The target is an ester cyclase from unclassified Acidobacteriota, possibly a single domain of that protein.

Target sequence: MDATETRTRDAAEIRTLVERFLDTWQRKDASAAAQFHTLDGVAESPMYGTLNGRTAIEEGYRAFFTSFPDATLQLETMVVDPPHVAVFMTMTATHVNEFFGLPGTGRRIDVRNCHLMRIEDGSIAHVRRIYDFTGILLQVGVLRAKPAKP

Starting minibinder sequence: SLRMSFELNLSVDKDLKDLKKNIRLVRIVAKDLSAFKKANGLKPDDDDSGLTVVVRFKKDLTDEQKEEKKRILKENLPGIKFKFKDEDEEDD

Folding the sequences together gives this model.
């Protein structure tokens, strides 16, 4: 198998892995989603900071799914360069339960999201999540803009 | 030049783990608002950031616990404007 065929196979395997991971996320199965990460995996996000290890990552998924139990990730595209993948998605959700001290408001959030993942032996060893967290805070009302007075 | 202000509303209970989360959240928001001011021709080193952090203490905290949490917030977030309130206290 030449190098071109190996890269094509590795990329296809990564796409399949990401799709299987997203299925667990869409089901709000925090435990199953966390199992896609290596035992000592790292997840970085504006919302939760750096989460070290599978247990902390699972807690992050569970906290998010509690606040936003109907959250969905709409996959838009993947850019795969093994062992890395950038996954571009749009997340939509309803603020149903407490989020940063604010009881559920029923407000919708809509945020574009990119996850840069490094894949190691069929698992996610590292993910950096990039999105407009300040925008989420404005959408749910944790952050409010005050109009200028005349 | 237009004046804009922002209010970030935080709720604080007995859990110190949540205080650490709130500090990180304030840093992110402050950085984003600074970038917004720069992009619109405002100087990023302006003392008036236009951000006020409103901290509402849950009812289960003692006065000593509130004062300790205020101290931690001020130490970790120098230059941030704070308003400290009890959970049910009205907005100004």
């Amino acid at each position: 198998m030449d190098a071109t065929e190996t890269r094509t196979r590795d990329a296809a395997e990564i796409r399949t892995l990401v799709e299987r991971f997203l299925d667990t996320w869409q089901r709000k199965d925090a435990s199953a989603a966390a199992q896609f990460h290596t035992l000592d995996g790292v997840a970085e996000s504006p919302m939760y900071g750096t989460l070290n290890g599978r247990t902390a990552i699972e807690e992050g998924y569970r906290a998010f799914f509690t606040s936003f139990p109907d959250a969905t990730l709409q996959l838009e595209t993947m850019v795969v360069d093994p062992p890395h993948v950038a996954v571009f998605m749009t997340m939509t959700a309803t603020h149903v339960n407490e989020f940063f001290g604010l009881p559920g408001t029923g407000r919708r959030i809509d945020v574009r999201n990119c996850h840069l993942m490094r894949i190691e032996d069929g698992s996610i060893a590292h993910v950096r999540r990039i999105y407009d967290f300040t925008g989420i805070l404005l959408q749910v009302g944790v952050l409010r803009a005050k109009p200028a007075k005349p | 030049s237009l004046r804009m202000s922002f209010e970030l509303n935080l709720s604080v209970d007995k859990d110190l783990k949540d205080l650490k989360k709130n500090i990180r959240l304030v840093r992110i928001v402050a950085k984003d608002l600074s970038a917004f001011k720069k992009a619109n021709g405002l100087k990023p080193d302006d003392d008036d950031s236009g951000l006020t952090v409103v901290v509402r203490f849950k009812k289960d905290l003692t006065d000593e616990q509130k004062e300790e949490k205020k101290r931690i917030l001020k130490e970790n977030l120098p230059g941030i404007k704070f308003k400290f309130k009890d959970e049910d206290e009205e907005d100004d």

All structures and binding effects described here were predicted by computation, and none was measured.

## Variant 1: N9Y+F36Y

N9Y+F36Y left predicted affinity about where it started. Binder Asn9, in the first strand, made a backbone hydrogen bond with target Val142. Tyrosine kept that bond, which needs no particular side chain, and also lay against target Arg144. Position 36, in the binder's first helix, had no lasting target contact with either ring. The starting sequence remained the working design.

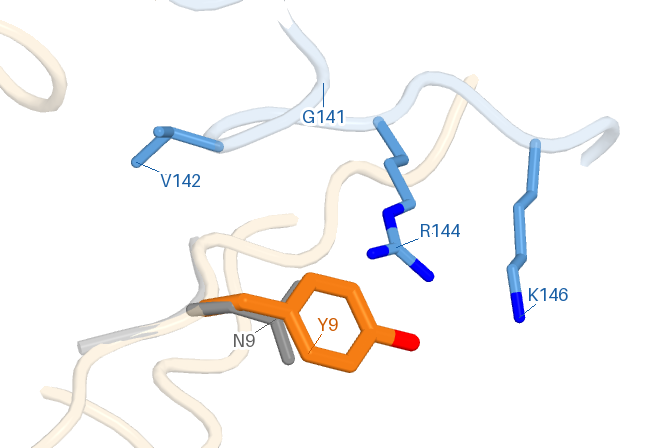
N9Y is shown with target Gly141, Val142, Arg144 and Lys146, with the old side chain gray, the new one orange and target residues blue. These views use one predicted model apiece and draw its polar contacts as dashes; a bond that most other predictions lack is treated as absent in the text.

## Variant 2: F6Y+V29A

F6Y+V29A was strongly disfavored by the calculation. Binder Phe6 in the strand and Val29 in the helix had both rested against target Leu143. Tyr6 kept only the contact with target Ala145, while Ala29 just grazed target Thr134. Adding a hydroxyl on one side and shortening a side chain on the other probably spoiled the nonpolar cover around Leu143, though their shares of the loss could not be separated.

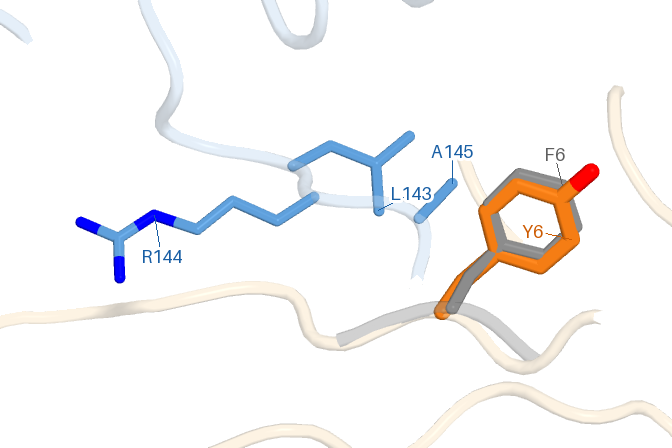
F6Y is shown with target Leu143, Arg144 and Ala145.

## Variant 3: N9V+K37F

N9V+K37F was predicted to be harmless but no improvement, and was not kept. Valine, which suits strands, preserved the backbone bond from binder position 9 to target Val142. Helix position 37 made no persistent target contact as lysine or phenylalanine. Elsewhere the binder gained contacts with target Gly101 and Pro103 and lost others with Pro46 and Gly49.

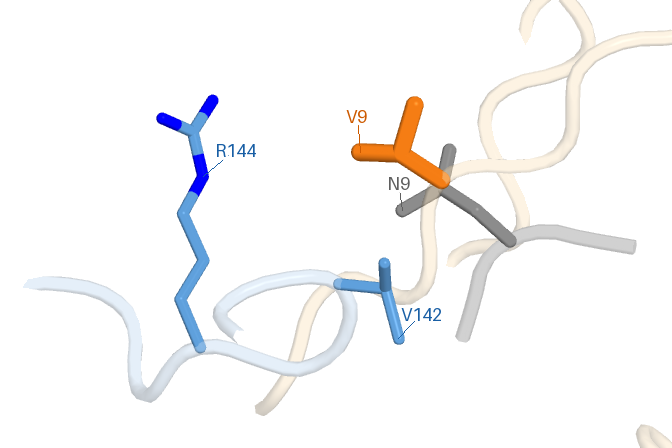
N9V is shown with target Val142 and Arg144.

## Variant 4: R24E+A30S

With R24E+A30S, predicted binding hardly changed. Binder Arg24 had reached from the helix to hydrogen-bond with the backbone of target Pro46 and Met47. Glu24 gave up those bonds and leaned on target Phe100, while binder Lys21 gained a salt bridge with target Glu98. Position 30 had no stable contact before or after. Tolerance of a charge reversal suggested that the arginine's bonds were dispensable, but the working design stayed as it was.

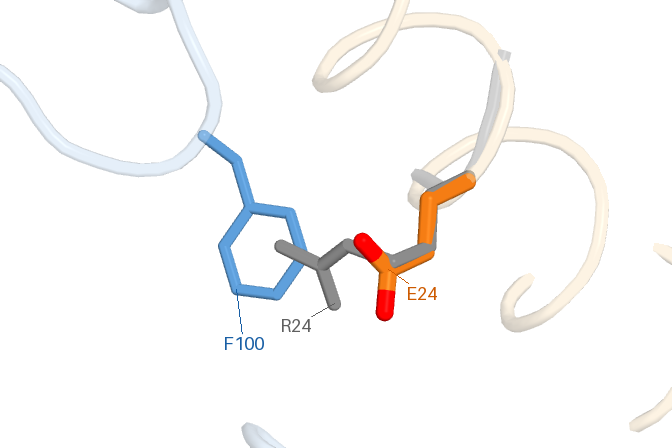
R24E is shown with target Phe100, with the old binder laid onto the new pose.

## Variant 5: R27K+K37M

The calculation neither favored nor disfavored R27K+K37M, and the pair was left behind. Neither binder helix position held a steady contact with the target, before or after substitution. Binder Ile28 lost its contact with target Pro46, at no evident cost.

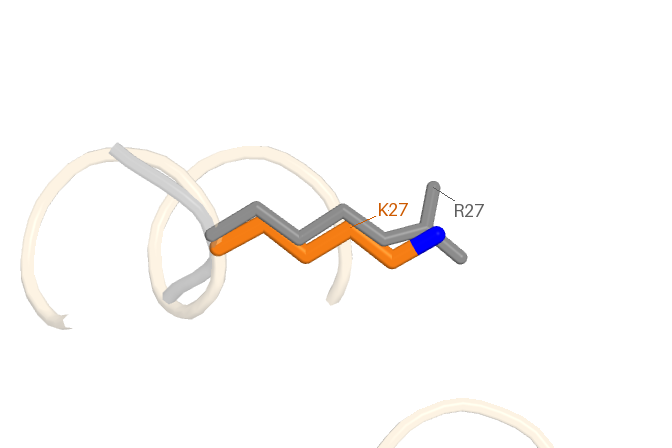
R27K is shown, with no target residue near enough to be drawn.

## Variant 6: L8T+K21P

L8T+K21P was expected to be a much weaker binder. Binder Leu8 had packed against target Val142 and Leu143, and the smaller, polar threonine traded this for a hydrogen bond to the Val142 backbone. In the helix, Pro21 nearly lost the contact that lysine had made with target Phe100. Proline also lacks the backbone NH that helices use for hydrogen bonding. Either lost packing or a strained helix could have explained the result.

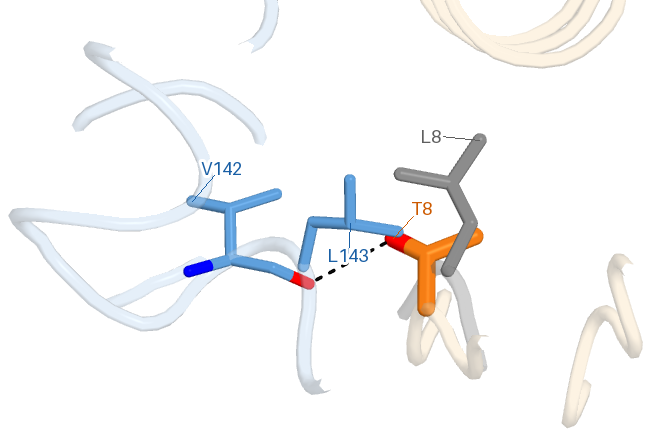
L8T is shown with target Val142 and Leu143.

## Variant 7: N22Q+F36Y

N22Q+F36Y was a better predicted binder and became the working design. Binder Asn22 had only brushed target Phe100. Glutamine, longer by one methylene, reached from the helix to hydrogen-bond with the backbone of target Gly101 and pack against Gly101 and Leu102. An amide is a natural partner for exposed loop backbone.

Tyr36 still had no steady target contact, and F36Y had brought no gain alongside N9Y. Gln22 was therefore the likelier cause, although it was never tested alone. Binder Met4 also gained packing with target Lys146 and Pro147.

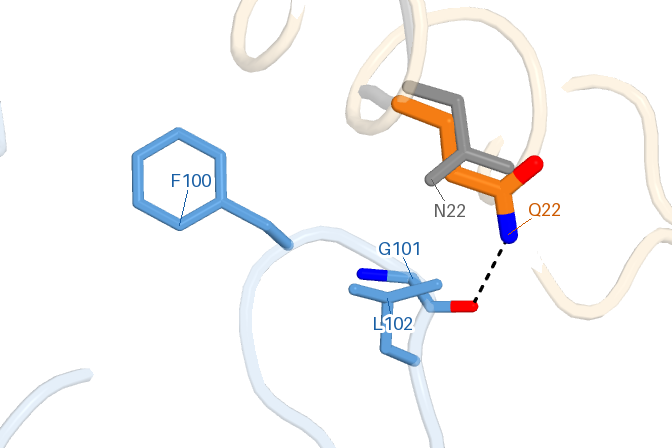
N22Q is shown with target Phe100, Gly101 and Leu102, with the old binder laid onto the new pose.

## Variant 8: L8Y+R24V

Predicted affinity was far lower for L8Y+R24V than for the new working design. Binder Tyr8 still packed against target Val142 and Leu143 and added a hydrogen bond to the Phe100 backbone. Val24 lost the arginine's contacts with target Met47, Tyr48 and Phe100, and binder Leu10 came away from target Leu102. Since position 24 had already accepted glutamate, the likelier problem was a bulky ring at position 8 disturbing the surrounding fit.

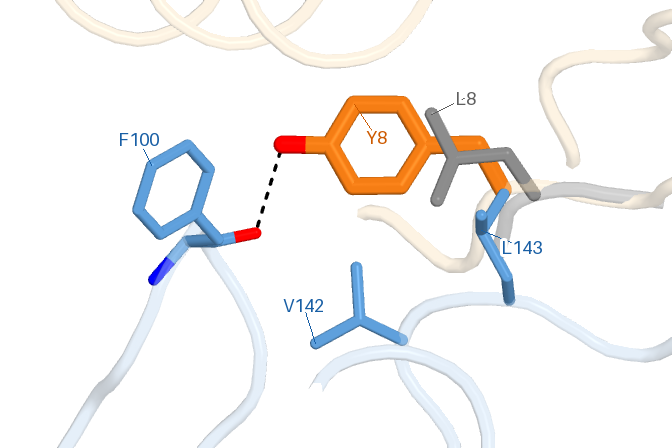
L8Y is shown with target Phe100, Val142 and Leu143.

## Variant 9: R24T+L25I

R24T+L25I was predicted to be very harmful. Binder Leu25 had lain against a hydrophobic patch formed by target Phe100, Phe133 and Leu137, whereas isoleucine reached only Phe133. Thr24 made no lasting contact, and binder Met4 lost its packing along the target strand. Isoleucine is as large as leucine but branches closer to the backbone, so the patch may have demanded a particular shape as well as a nonpolar side chain.

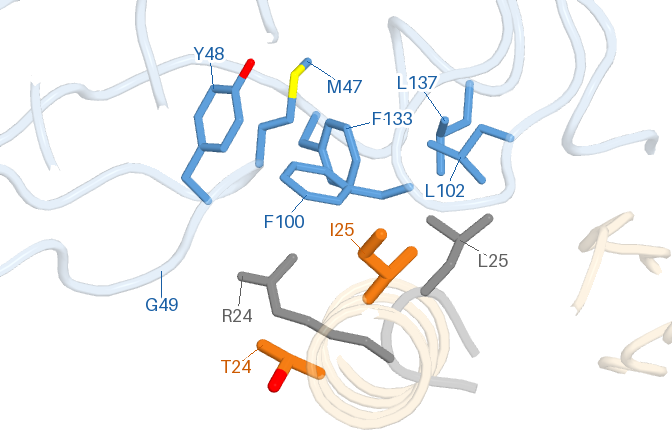
R24T+L25I is shown with target Met47, Tyr48, Gly49, Phe100, Leu102, Phe133 and Leu137.

## Variant 10: L10F+D92L

L10F+D92L gave a far poorer predicted binder. Leu10, in the binder strand, had packed against target Leu102, but phenylalanine lost that contact and only skimmed target Phe100 and Gly101. Binder Lys21 also lost its salt bridge with target Glu98. Terminal position 92 remained barely in reach of target Lys146, so a poorly fitting ring at position 10 was the more plausible cause.

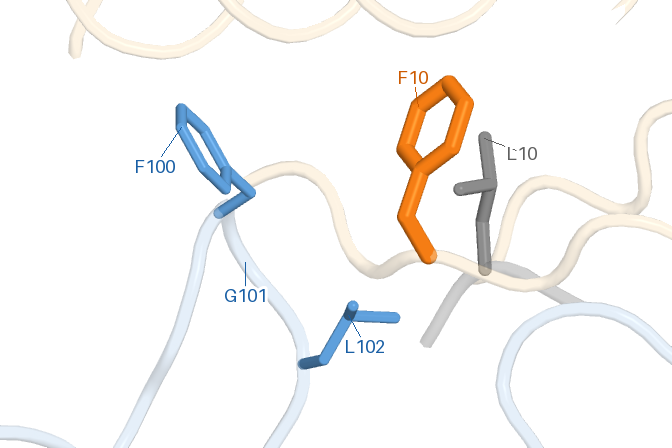
L10F is shown with target Phe100, Gly101 and Leu102.

## Variant 11: R24Y+L25K

The calculation heavily disfavored R24Y+L25K. Binder Tyr24 rested on target Gly49 in place of the arginine's hydrogen bonds and packing. Lys25 still touched target Phe100 and Phe133 but missed Leu137, and it brought a charge to a hydrophobic surface. Both replacements of Leu25 had lost Leu137 and accompanied large predicted losses, which pointed to this leucine as an anchor, although position 24 had changed each time too.

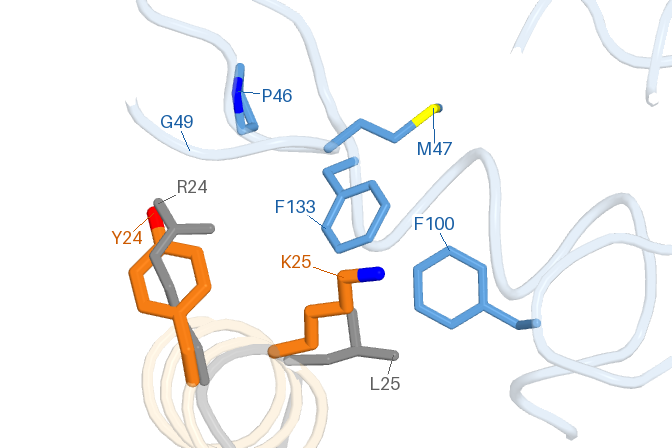
R24Y+L25K is shown with target Pro46, Met47, Gly49, Phe100 and Phe133, with the old binder laid onto the new pose.

## Variant 12: R3Q+D18K

R3Q+D18K had lower predicted affinity. Binder Gln3 retained the arginine's backbone bond with target Ala148. In the helix, Lys18 replaced the like-charge pairing of Asp18 and target Glu98 with a salt bridge. However, binder Lys21 lost its own bridge to Glu98, and binder Phe6 lost contact with target Leu143. The new bridge may simply have displaced the old one, leaving nothing to offset the lost packing.

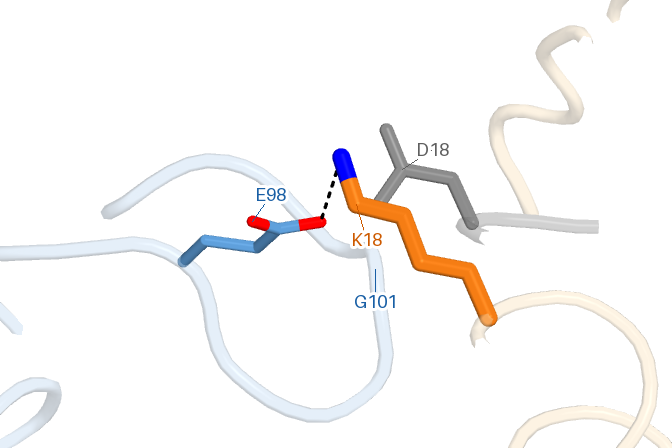
D18K is shown with target Glu98 and Gly101.

## Variant 13: D32E+D91G

D32E+D91G was predicted to bind about as well as the working design and was not adopted. Lengthening binder Asp32 to glutamate removed its hydrogen bond to target Thr134. In the binder's tail, Gly91 lost the aspartate's salt bridge with target Arg144, while Asp92 formed one with target Lys146. Neither original interaction appeared essential, though the new bridge may have compensated.

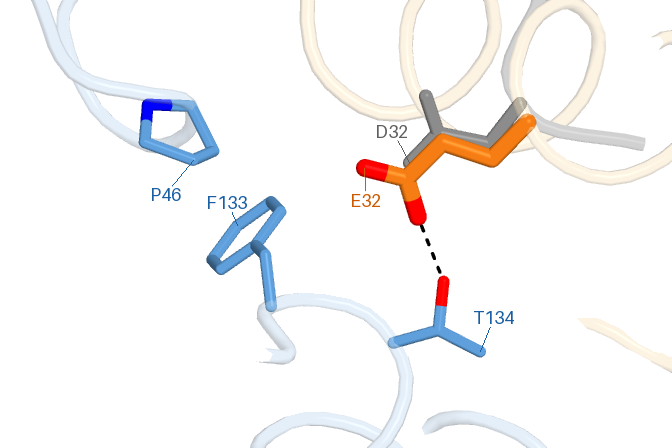
D32E is shown with target Pro46, Phe133 and Thr134.

## Variant 14: L51V+D91E

L51V+D91E made no real difference to predicted affinity, so the working design stood. Position 51, in the binder's second strand, scarcely reached target Leu143 as either leucine or valine. Binder Glu91 kept the negative charge and the salt bridge with target Arg144.

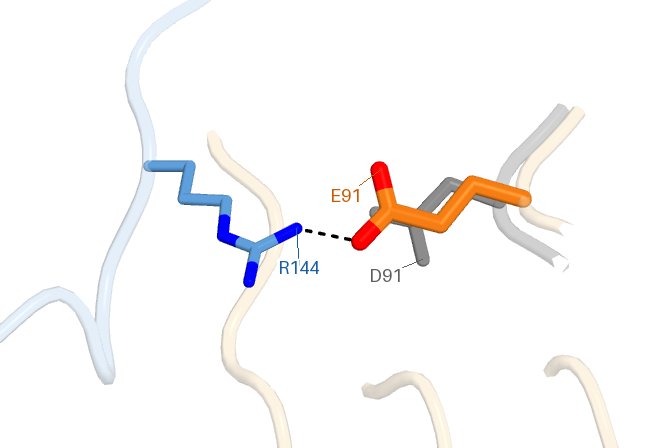
D91E is shown with target Arg144.

## Variant 15: E7I+R24V

E7I+R24V was predicted to be harmless, with no gain to carry forward. Binder Ile7 lost the glutamate's salt bridge with target Lys146 but still packed against it and kept the backbone bond to target Arg144. Val24 made only glancing contact with target Phe100. Because R24V was tolerated here, L8Y became the stronger suspect for the large predicted loss in variant 8.

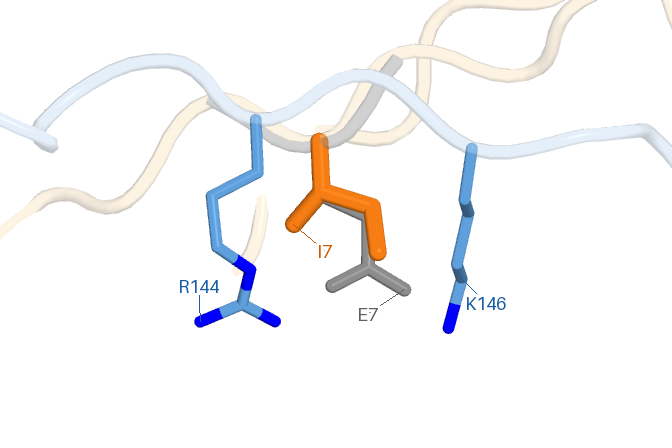
E7I is shown with target Arg144 and Lys146.

## Variant 16: L2V+L10V

L2V+L10V was expected to be a weaker binder. Binder position 2 had no steady target contact in either form. At position 10, the shorter valine lost the packing against target Leu102, and binder Asp18 moved off target Gly101. With both a larger and a smaller residue now linked to predicted losses, leucine seemed the best fit for this spot.

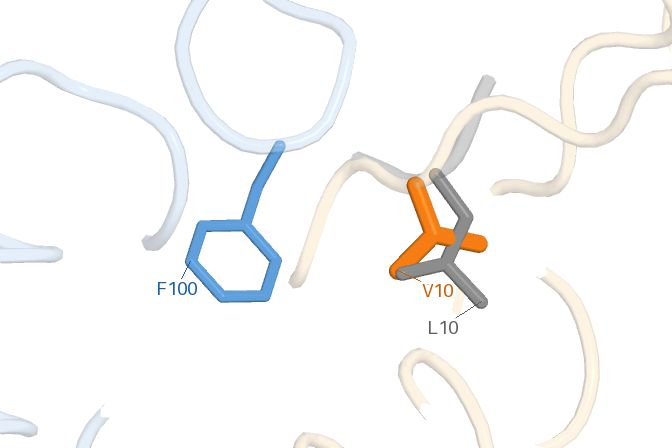
L10V is shown with target Phe100, with the old binder laid onto the new pose.

## Variant 17: N9Y+D32N

N9Y+D32N was favored by the calculation and became the working design. Binder Tyr9 kept the backbone bond with target Val142 and exchanged the asparagine's side-chain hydrogen bond for packing against Val142 and Arg144. Asn32 lost the aspartate's hydrogen bond to target Thr134, but it also removed a negative charge that had sat near target Asp132 in several models.

N9Y had brought no gain in variant 1, where it lacked the Val142 packing. The improvement could thus have come from the better-seated ring, the neutralized charge or both.

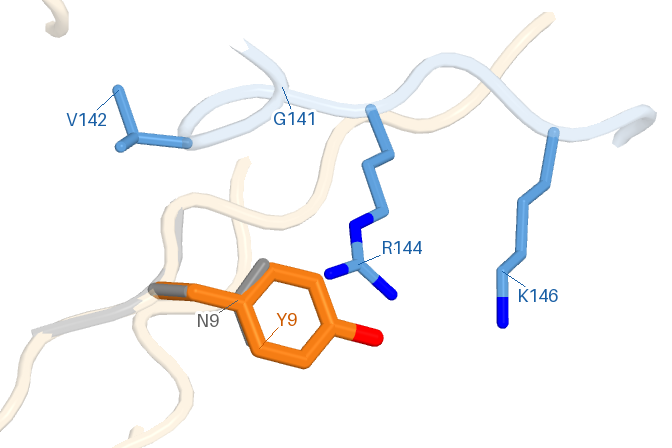
N9Y is shown with target Gly141, Val142, Arg144 and Lys146.

## What the predictions favor

The best design carried N9Y+N22Q+D32N+F36Y. It was a better predicted binder than the starting design, and its interface was modelled with confidence.

Final sequence: SLRMSFELYLSVDKDLKDLKKQIRLVRIVAKNLSAYKKANGLKPDDDDSGLTVVVRFKKDLTDEQKEEKKRILKENLPGIKFKFKDEDEEDD

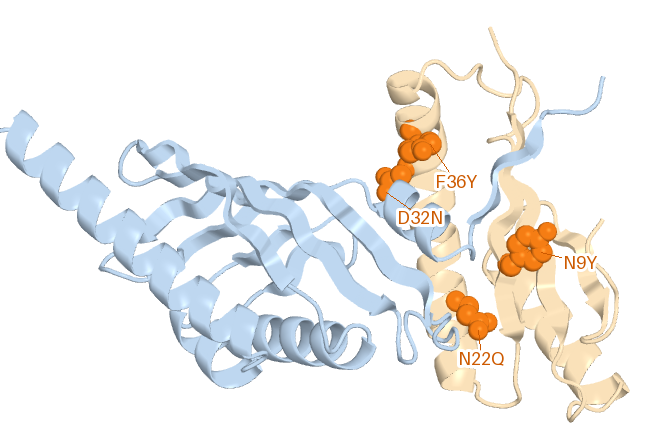
The whole final complex is shown with the target pale blue, the binder pale orange and the side chains that differ from the start as orange spheres.

The predictions favored a binder strand paired with target residues 142 to 146 through the backbone of positions 5, 7 and 9, beside a helix covering the target's hydrophobic surface. The main nonpolar roles went to binder Phe6, Leu8 and Val29 around target Leu143, Leu25 against target Phe100, Phe133 and Leu137, and Leu10 near target Leu102. Binder Ile28 added cover over the two phenylalanines. Because substitutions came in pairs, these individual roles remained inferences.

Around that core, the calculation favored designs with a glutamine at binder position 22, long enough to reach the backbone of target Gly101, and with tyrosine at 9 combined with a neutral amide at 32. Binder positions 7, 24, 27, 30, 37, 51 and 91 tolerated substitution.

The predictions argued against resizing, reshaping or adding polarity to the closely packed nonpolar residues, and against proline at helix position 21. A new hydrogen bond or salt bridge did not rescue variants that lost packing along with it.